The starting design is an antibody Fv directed at the 50S ribosomal protein L7ae from Eubacteriales, and it sits across two helical stretches of that target. Residues are numbered sequentially along each chain, not by an antibody convention.

Target sequence: MKVKLINDKFLSLLGLCQKAGKMISGSMQCESAVRSGKVHLLIISEEASEATIDEFTHLCTNRNIPLIITGDKDELGSAIGKHSRTLLAVSDPVFKKLLLKKYQEIQHGGDR

Starting design: VH: EVQLVESGGGLVQPGGSLRLSCAASGFTLSLNAVSWVRQAPGKGLEWVATIHYPGGITYYLDSVKGRFTISRDSSKNTLYLQMNSLRAEDTAVYYCAPNVLGALLYWGQGTLVTVSS VL: DIQMTQSPSSLSASVGDRVTITCKASQNKNDDVAWYQQKPGKAPKTLIYLASLLYTGVPSRFSGSGSGTDFTLTISSLQPEDFATYFCLQSGPNTVTFGQGTKVEIK

Predicted structure:
Amino acid sequence: MKVKLINDKFLSLLGLCQKAGKMISGSMQCESAVRSGKVHLLIISEEASEATIDEFTHLCTNRNIPLIITGDKDELGSAIGKHSRTLLAVSDPVFKKLLLKKYQEIQHGGDR
Amino acid sequence: EVQLVESGGGLVQPGGSLRLSCAASGFTLSLNAVSWVRQAPGKGLEWVATIHYPGGITYYLDSVKGRFTISRDSSKNTLYLQMNSLRAEDTAVYYCAPNVLGALLYWGQGTLVTVSS
Amino acid sequence: DIQMTQSPSSLSASVGDRVTITCKASQNKNDDVAWYQQKPGKAPKTLIYLASLLYTGVPSRFSGSGSGTDFTLTISSLQPEDFATYFCLQSGPNTVTFGQGTKVEIK
């Protein structure tokens, strides 16, 4: 049985990140941003292909960029006001910490 | 709440084998990188192996490569460490811990492996 | 491999003292450093992650600071239950490296 790892508050933070101009989405754009050192956190949808997950895991590993695999494509896309999205790249260290803190709280079961 | 329970440790002779298990609840192992970490009696912590999902990419401490195999069973939400050709220096408490948020946030209580003739 | 050099290796302090433990990474880690407490015979417990974020349920007397290569764990007012060994850790996506540990003894 899978445990849900994001909630409406996490998705709202994604939306705020997008509104602040600190979110990059789209495969090509995320890959370019990772390679150029702009990415502080990569979010990969649970529905991503194994090839996509392997590619971006390798890219992020080589660059010491944290990544999380969570959410379905539709909810990630909707959170930033777009259609389905496989990849979201956070380009800001403050939003990285905010998102990761919320993610940890959800996994711990302490989020309101 | 996240809980991790390691098992399968015991006393074994050099050259022997053991299979460690780590059962998880409140956390989906198949969606995350997960590591085995060990601690010899009176010593510090030493990383042993990591498995990434879903491609199953694995990484090992050099001294265990070819002897240890990390794997998991998603249907049981369980991580494994198959340990072959065991040596005295493999004696340790073995912990499983997910790699989350640049850290090992959740730890089990560990399972003791003693390799002694 | 990234090395984590932790200091001091041990210290003695009184209840109420401010205790500071440092950890230096051999490469830039940004904020991807964590701190753990381990008591004898017990598993490590997470105190701090992402250099400065307090793990859920950890007393507020614990704090972390630093970025890049130099990181600090601070206990603002040492309590009797804080007798333990403390470790720093860096976790890259593929490998994990621990500091050597700092044993804190209460006078």

Heavy-chain CDR-H2 and light-chain CDR-L3 lie along the target helix running from E50 to N62. The other stretch, from target K96 to H108, is met by CDR-H3 and CDR-L2, while light-chain D31 and D32 form salt bridges to the lysines at its near end. Heavy-chain CDR-H1 reaches toward target V3 and E46. Every structure and every change in binding described here is computed, not measured. Each mutant is built on the best design so far, the incumbent, and compared with it.

The heavy-chain T28D mutant behaves, in the prediction, as a binder equivalent to the incumbent. The CDR-H1 threonine hydrogen-bonds to the backbone of target V3, whereas the aspartate finds no lasting partner. Elsewhere, heavy-chain I57 picks up target H58. The bond to V3 appears dispensable, and the starting design stays.

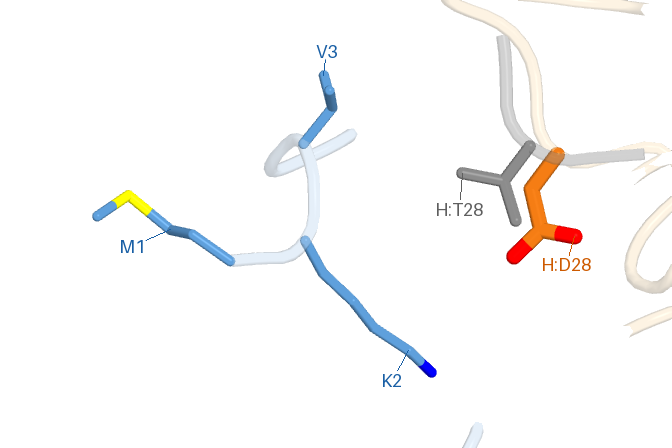
Heavy-chain T28D beside target M1, K2 and V3, with the old side chain in gray, the new one in orange and target residues in blue. In every panel, a dashed line is a polar contact in that particular model; only those that persist from model to model count as bonds in the text.

Against the target, the heavy-chain N32E mutant is predicted to perform worse than the incumbent. The asparagine, also in CDR-H1, only grazes target Y103 and Q107. With glutamate there, the complex cannot be modelled reliably, so I have no new contacts to read. A longer, charged side chain may be hard to accommodate beside these uncharged residues.

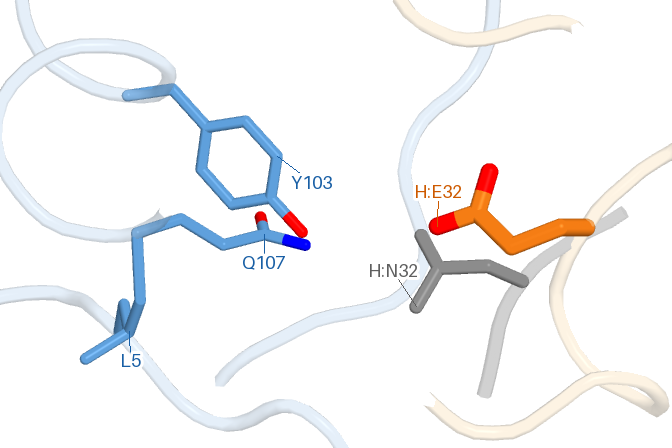
Heavy-chain N32E with target L5, Y103 and Q107.

With light-chain G92Y in place, the target is predicted to be engaged better than by the incumbent. The CDR-L3 glycine hardly reaches target N64. The tyrosine lies against target T61, N64 and I65, where the helix gives way to a loop, and hydrogen-bonds to the I65 backbone. Light-chain L53 also gains contact with target K101. The ring plausibly covers surface that glycine leaves bare, and this mutant becomes the incumbent.

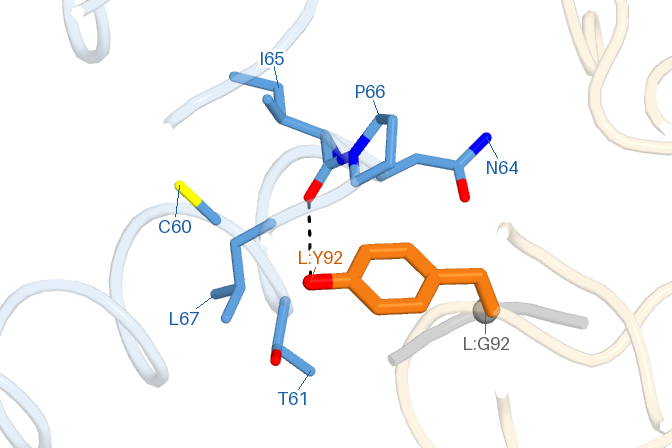
Light-chain G92Y with target T61, N64, I65 and P66.

The double substitution heavy-chain I57L + light-chain P93S sharply reduces predicted affinity. Beforehand, the CDR-H2 isoleucine brushes target D54 and H58, and the CDR-L3 proline rests on target T61. Afterwards there is no trustworthy model of the complex. Both edits face the same target helix, and this mutant alone cannot apportion the loss between them. Neither is kept.

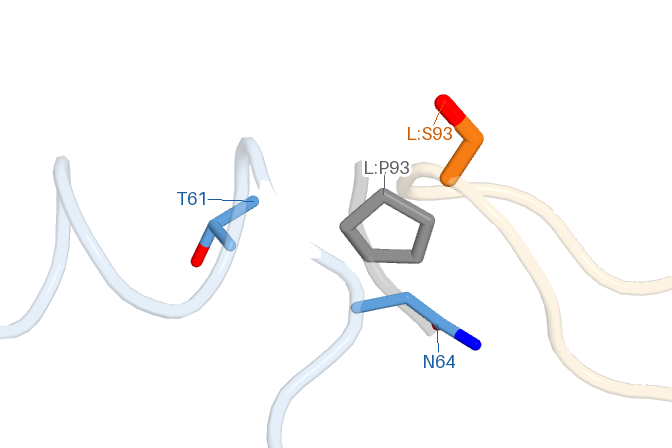
Light-chain P93S with target T61 and N64.

The heavy-chain G55R mutant is modelled as a binder equivalent to the incumbent. The CDR-H2 glycine makes only glancing contact with target E50 and D54. Arginine looks a natural partner for this acidic patch, but it leans on D54 without forming a salt bridge. That contact may just pay for restraining a long, flexible side chain. The glycine stays.

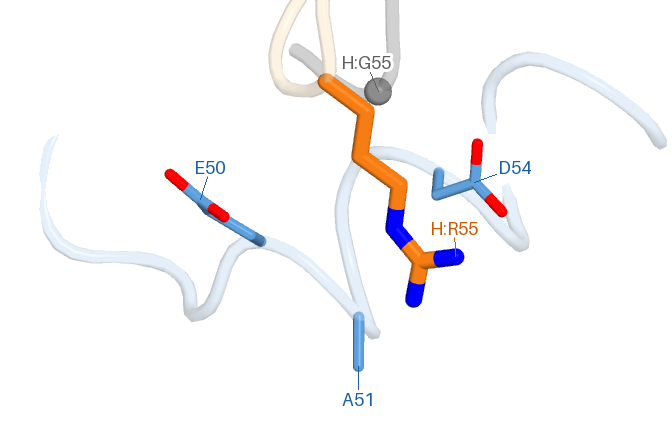
Heavy-chain G55R with target E50, A51 and D54.

Against the target, heavy-chain I57L on its own is predicted to perform on par with the incumbent. Leucine settles against target H58, which isoleucine only skims, to no evident benefit, and it is not adopted. Since this swap is tolerated, the earlier double mutant's loss points to light-chain P93S, although an effect of the combination remains possible.

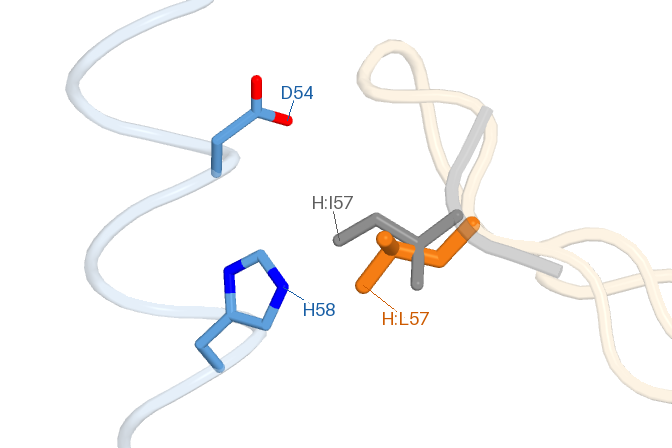
Heavy-chain I57L with target D54 and H58.

With light-chain Y92F in place, the target is expected to be engaged as well as by the incumbent. Removing the hydroxyl gives up the hydrogen bond to the target I65 backbone, and the T61 contact goes too, but the ring still covers target N64 and I65. I infer that the gain over glycine comes mainly from the ring. Tyrosine is retained.

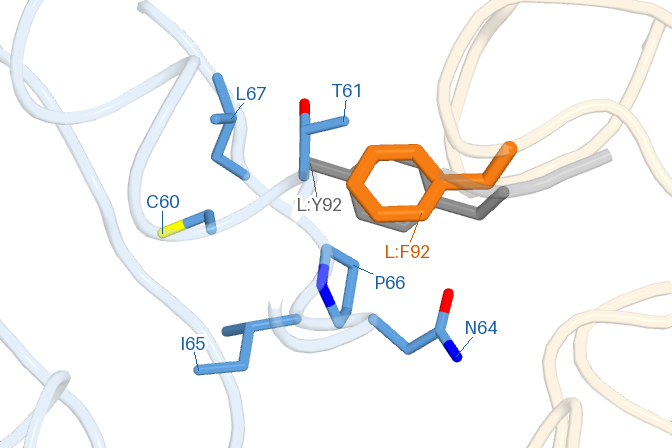
Light-chain Y92F with target T61, N64, I65 and P66.

The heavy-chain L31Y + G56S substitution enhances predicted affinity. In CDR-H1, a leucine that scarcely meets target I69 becomes a tyrosine lying against both that strand residue and target E46. In CDR-H2, a glycine with no regular partner becomes a serine hydrogen-bonded to target D54. Neighbouring heavy-chain I57 closes onto target D54 and T57, while heavy-chain P54 leaves target I53 and heavy-chain Y106 loses its hydrogen bond to target Q107.

Both edits make chemical sense, with a broad ring over a partly hydrophobic surface and a small donor beside a carboxylate. Because they arrive together, I cannot credit either separately. Both pass into the new incumbent.

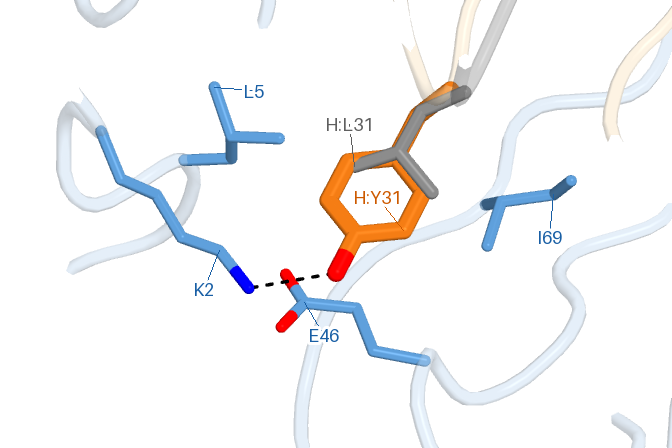
Heavy-chain L31Y with target L5, E46 and I69.

The light-chain L50Y + S52L mutant behaves as a compromised binder in the prediction. In the incumbent's CDR-L2, L50 lies against target K97 and L100 and makes a backbone hydrogen bond with K97, to which S52 also bonds. The tyrosine keeps target L100 but trades K97 for K96, and the new leucine, with no polar side chain, is only just within reach of K97.

Light-chain Y49 and T56 also lose their packing against target Q104 and H108, and heavy-chain Y53 leaves target I69, though heavy-chain Y106 gains H108. A loosened hold on K97 is a likely cause, but the two edits are not separated. Both are dropped.

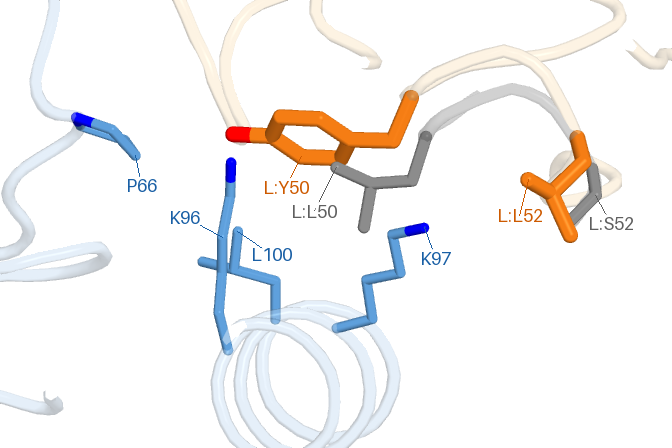
Light-chain L50Y + S52L with target K96, K97 and L100.

Against the target, the light-chain N94Y mutant is computed to perform worse than the incumbent. The tyrosine does make fuller contact with target T61 than the CDR-L3 asparagine, and heavy-chain F27 gains target Q107. However, heavy-chain S56 and I57 both lose target D54, and light-chain P93 loses target N64. The bulky ring may shift how the Fv sits along this helix, costing more than it adds. Asparagine stays.

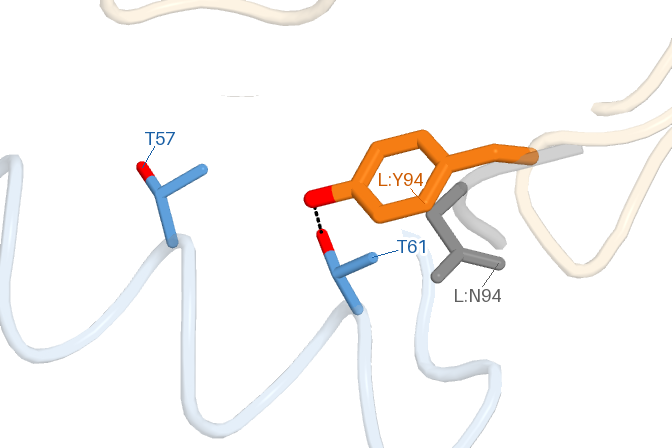
Light-chain N94Y with target T57 and T61.

With heavy-chain T28I in place, the target is predicted to be engaged as well as by the incumbent. By now the threonine has no persistent contact, while isoleucine finds a hydrophobic match in target V3 and L5. Other contacts reshuffle: heavy-chain F27 and Y106 engage target Q107, heavy-chain I57 lets go of target D54, and light-chain Y55 loses its hydrogen bond to target H108. With threonine, aspartate and isoleucine all faring alike, this position seems peripheral, and it is left unchanged.

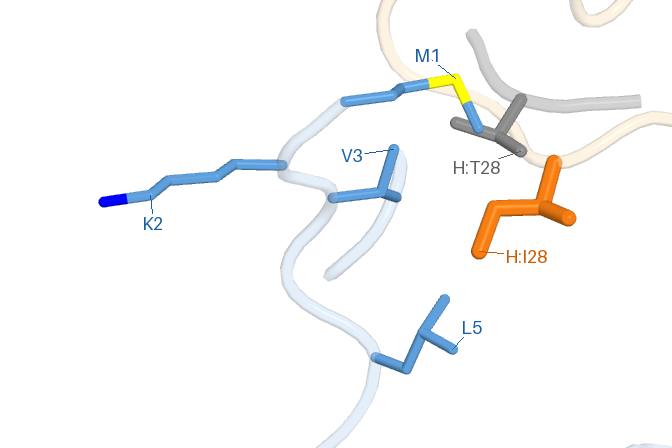
Heavy-chain T28I with target K2, V3 and L5.

The light-chain S52Q substitution is neutral with respect to predicted affinity. Glutamine preserves the serine's hydrogen bond to target K97, although the backbone bond from light-chain L50 disappears. This fits the idea that a polar partner for the lysine matters more here than side-chain length, and it suggests the backbone bond can be spared. Serine remains.

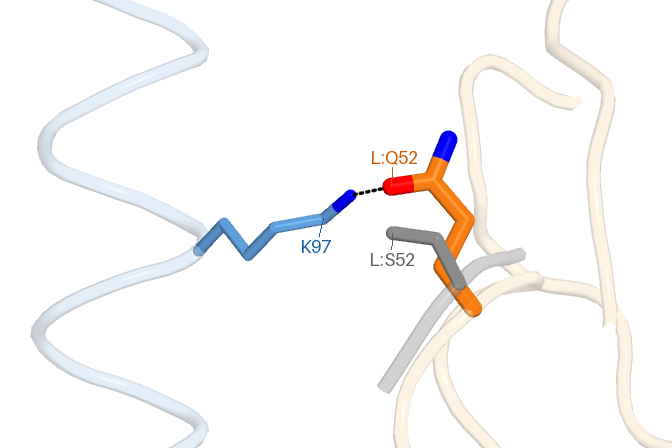
Light-chain S52Q with target K97.

The heavy-chain P54A mutant is modelled as a weaker binder than the incumbent. The CDR-H2 proline sits against target E50, whereas alanine only skims target E50, I53 and D54. Proline offers more nonpolar surface and restricts the backbone, so the loss could reflect poorer packing, a looser loop, or both. The proline is kept.

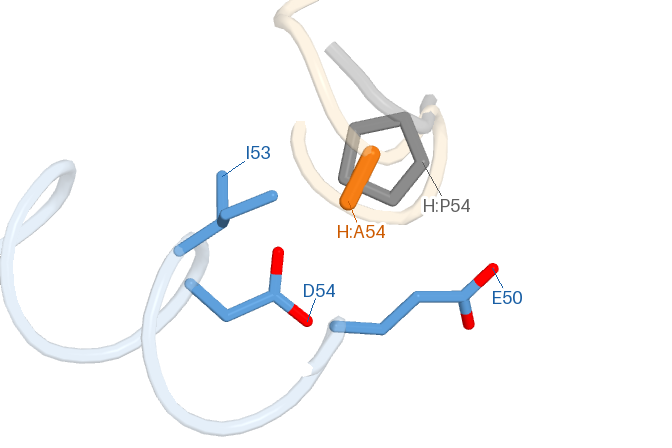
Heavy-chain P54A with target E50, I53 and D54.

Against the target, the heavy-chain H52L mutant is predicted to fall short of the incumbent. The CDR-H2 histidine rests on target T57, while leucine makes only marginal contact with target T57 and T61. Heavy-chain I57 also comes away from target D54 and T57, and light-chain P93 from target N64, despite gains at heavy-chain F27 and P54. The flat, polar ring seems to seat the loop on this helix better than a branched aliphatic group does, and it stays.

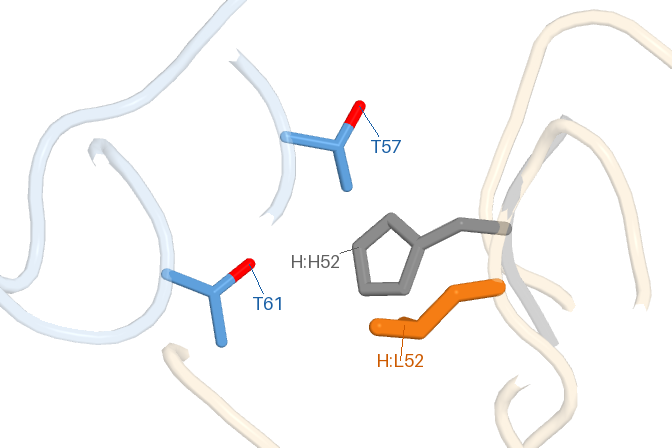
Heavy-chain H52L with target T57 and T61.

With light-chain N94P in place, the target is expected to be engaged as well as by the incumbent. Proline, like asparagine, sits at the very edge of contact with target T61. Light-chain Y55 loses target Q104 and light-chain P93 loses target N64, without apparent cost. Taken with the tyrosine result, this suggests that the position accepts compact residues more readily than a large ring. The incumbent stands.

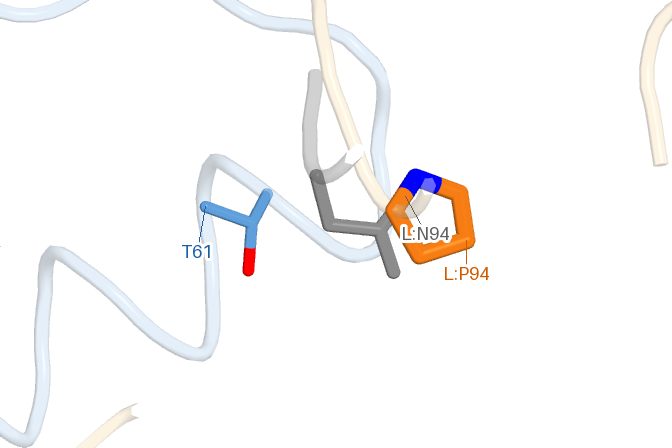
Light-chain N94P with target T61.

The heavy-chain V100L substitution enhances predicted affinity. The CDR-H3 valine, which meets target Y103 in the starting design, makes only a fleeting contact with target Q107 in the incumbent. Leucine reaches Y103 again, with no other contact changes evident. Its extra carbon probably lets a hydrophobic side chain span the gap to the aromatic ring. This mutant becomes the incumbent.

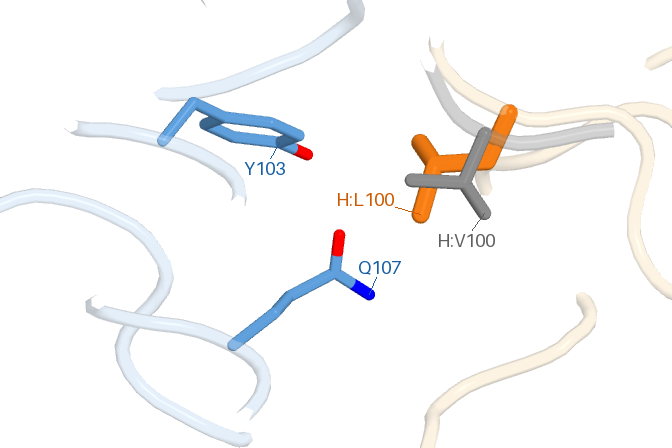
Heavy-chain V100L with target Y103 and Q107.

The heavy-chain Y31S + light-chain P93S mutant behaves, by prediction, as a severely compromised binder. It removes the tyrosine that covers target E46 and I69, along with the proline that lies against target T61 and N64, and no reliable bound arrangement emerges. Both mutants carrying light-chain P93S thus suffer large losses, which suggests that the proline's packing or its restraint of CDR-L3 matters. It is never changed alone, though, and losing the tyrosine may contribute here. Neither edit is kept.

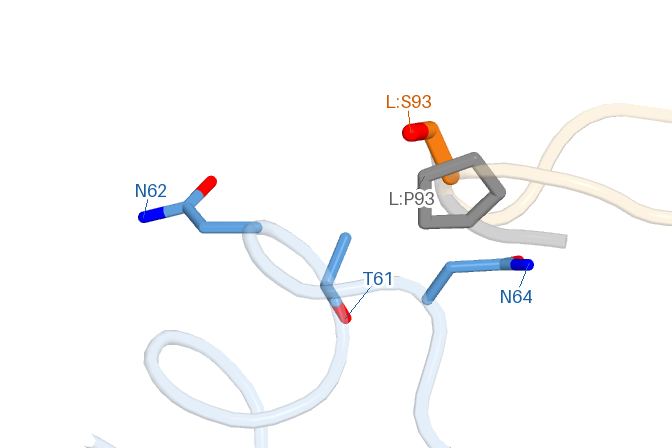
Light-chain P93S with target T61, N62 and N64.

Against the target, the heavy-chain Y53Q mutant is predicted to perform worse than the incumbent. The CDR-H2 tyrosine bridges target I53 and I69. Glutamine keeps I69 and adds a backbone hydrogen bond with target T57, but gives up I53. Heavy-chain P54 moves onto target I53 and D54, while heavy-chain I57 loses target D54 and heavy-chain Y59 loses its hydrogen bond to target T61. A pair of isoleucines is presumably better served by an aromatic ring than by an amide, and the tyrosine stays.

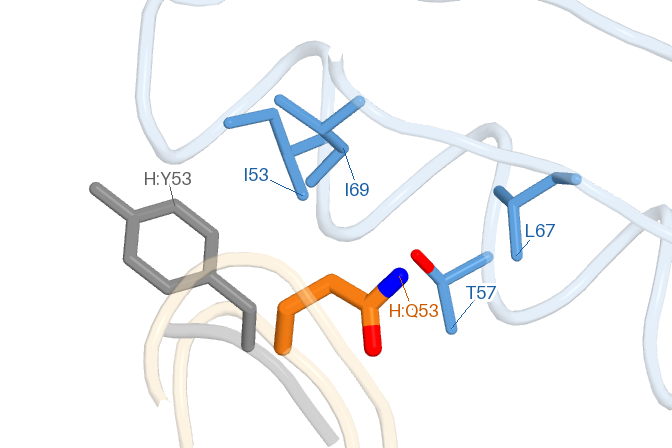
Heavy-chain Y53Q with target I53, T57, L67 and I69.

The best design overall therefore carries heavy-chain L31Y + G56S + V100L and light-chain G92Y. It is predicted to bind far better than the starting design, although confidence in its modelled interface is only moderate. In that model, light-chain Y92 lies against target P66, so the ring's exact placement along the loop is uncertain.

Final design: VH: EVQLVESGGGLVQPGGSLRLSCAASGFTLSYNAVSWVRQAPGKGLEWVATIHYPGSITYYLDSVKGRFTISRDSSKNTLYLQMNSLRAEDTAVYYCAPNLLGALLYWGQGTLVTVSS VL: DIQMTQSPSSLSASVGDRVTITCKASQNKNDDVAWYQQKPGKAPKTLIYLASLLYTGVPSRFSGSGSGTDFTLTISSLQPEDFATYFCLQSYPNTVTFGQGTKVEIK

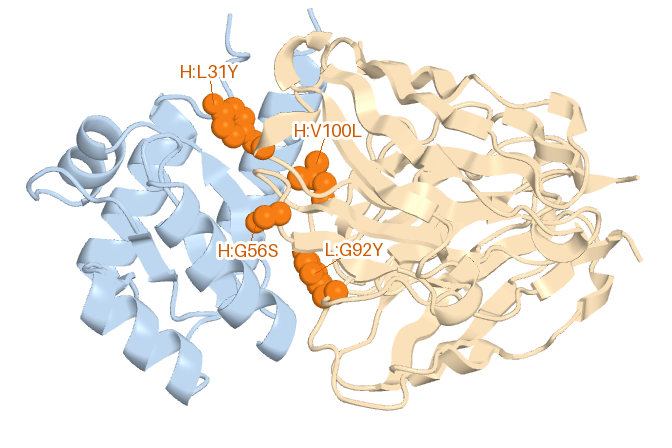
The whole final complex, with the target in pale blue, the binder in pale orange and the side chains that differ from the start as orange spheres.

For this target, the predictions favor a close fit along the helix from E50 to N62 and the surfaces beside it. That means heavy-chain H52 against target T57, an aromatic heavy-chain Y53 over target I53 and I69, and heavy-chain P54 against target E50. Heavy-chain Y31 over target E46 and I69 and heavy-chain S56 bonded to target D54 are favored as a pair. At the far end of the helix, the predictions favor an aromatic ring at light-chain 92, either tyrosine or phenylalanine, and probably the proline at 93.

On the other helical stretch, they favor leucine at heavy-chain 100 to reach target Y103, and light-chain L50 with a polar residue at 52 to hold target K97. The salt bridges from light-chain D31 and D32 to target K96 and K97 persist, though no mutant tests them. Heavy-chain 28, 55 and 57 tolerate the changes tried without predicted gain. The predictions argue against glutamate at heavy-chain 32, a bulky ring at light-chain 94, the tyrosine and leucine pair at light-chain 50 and 52, serine at light-chain 93, and giving up the rings at heavy-chain 52, 53 and 54.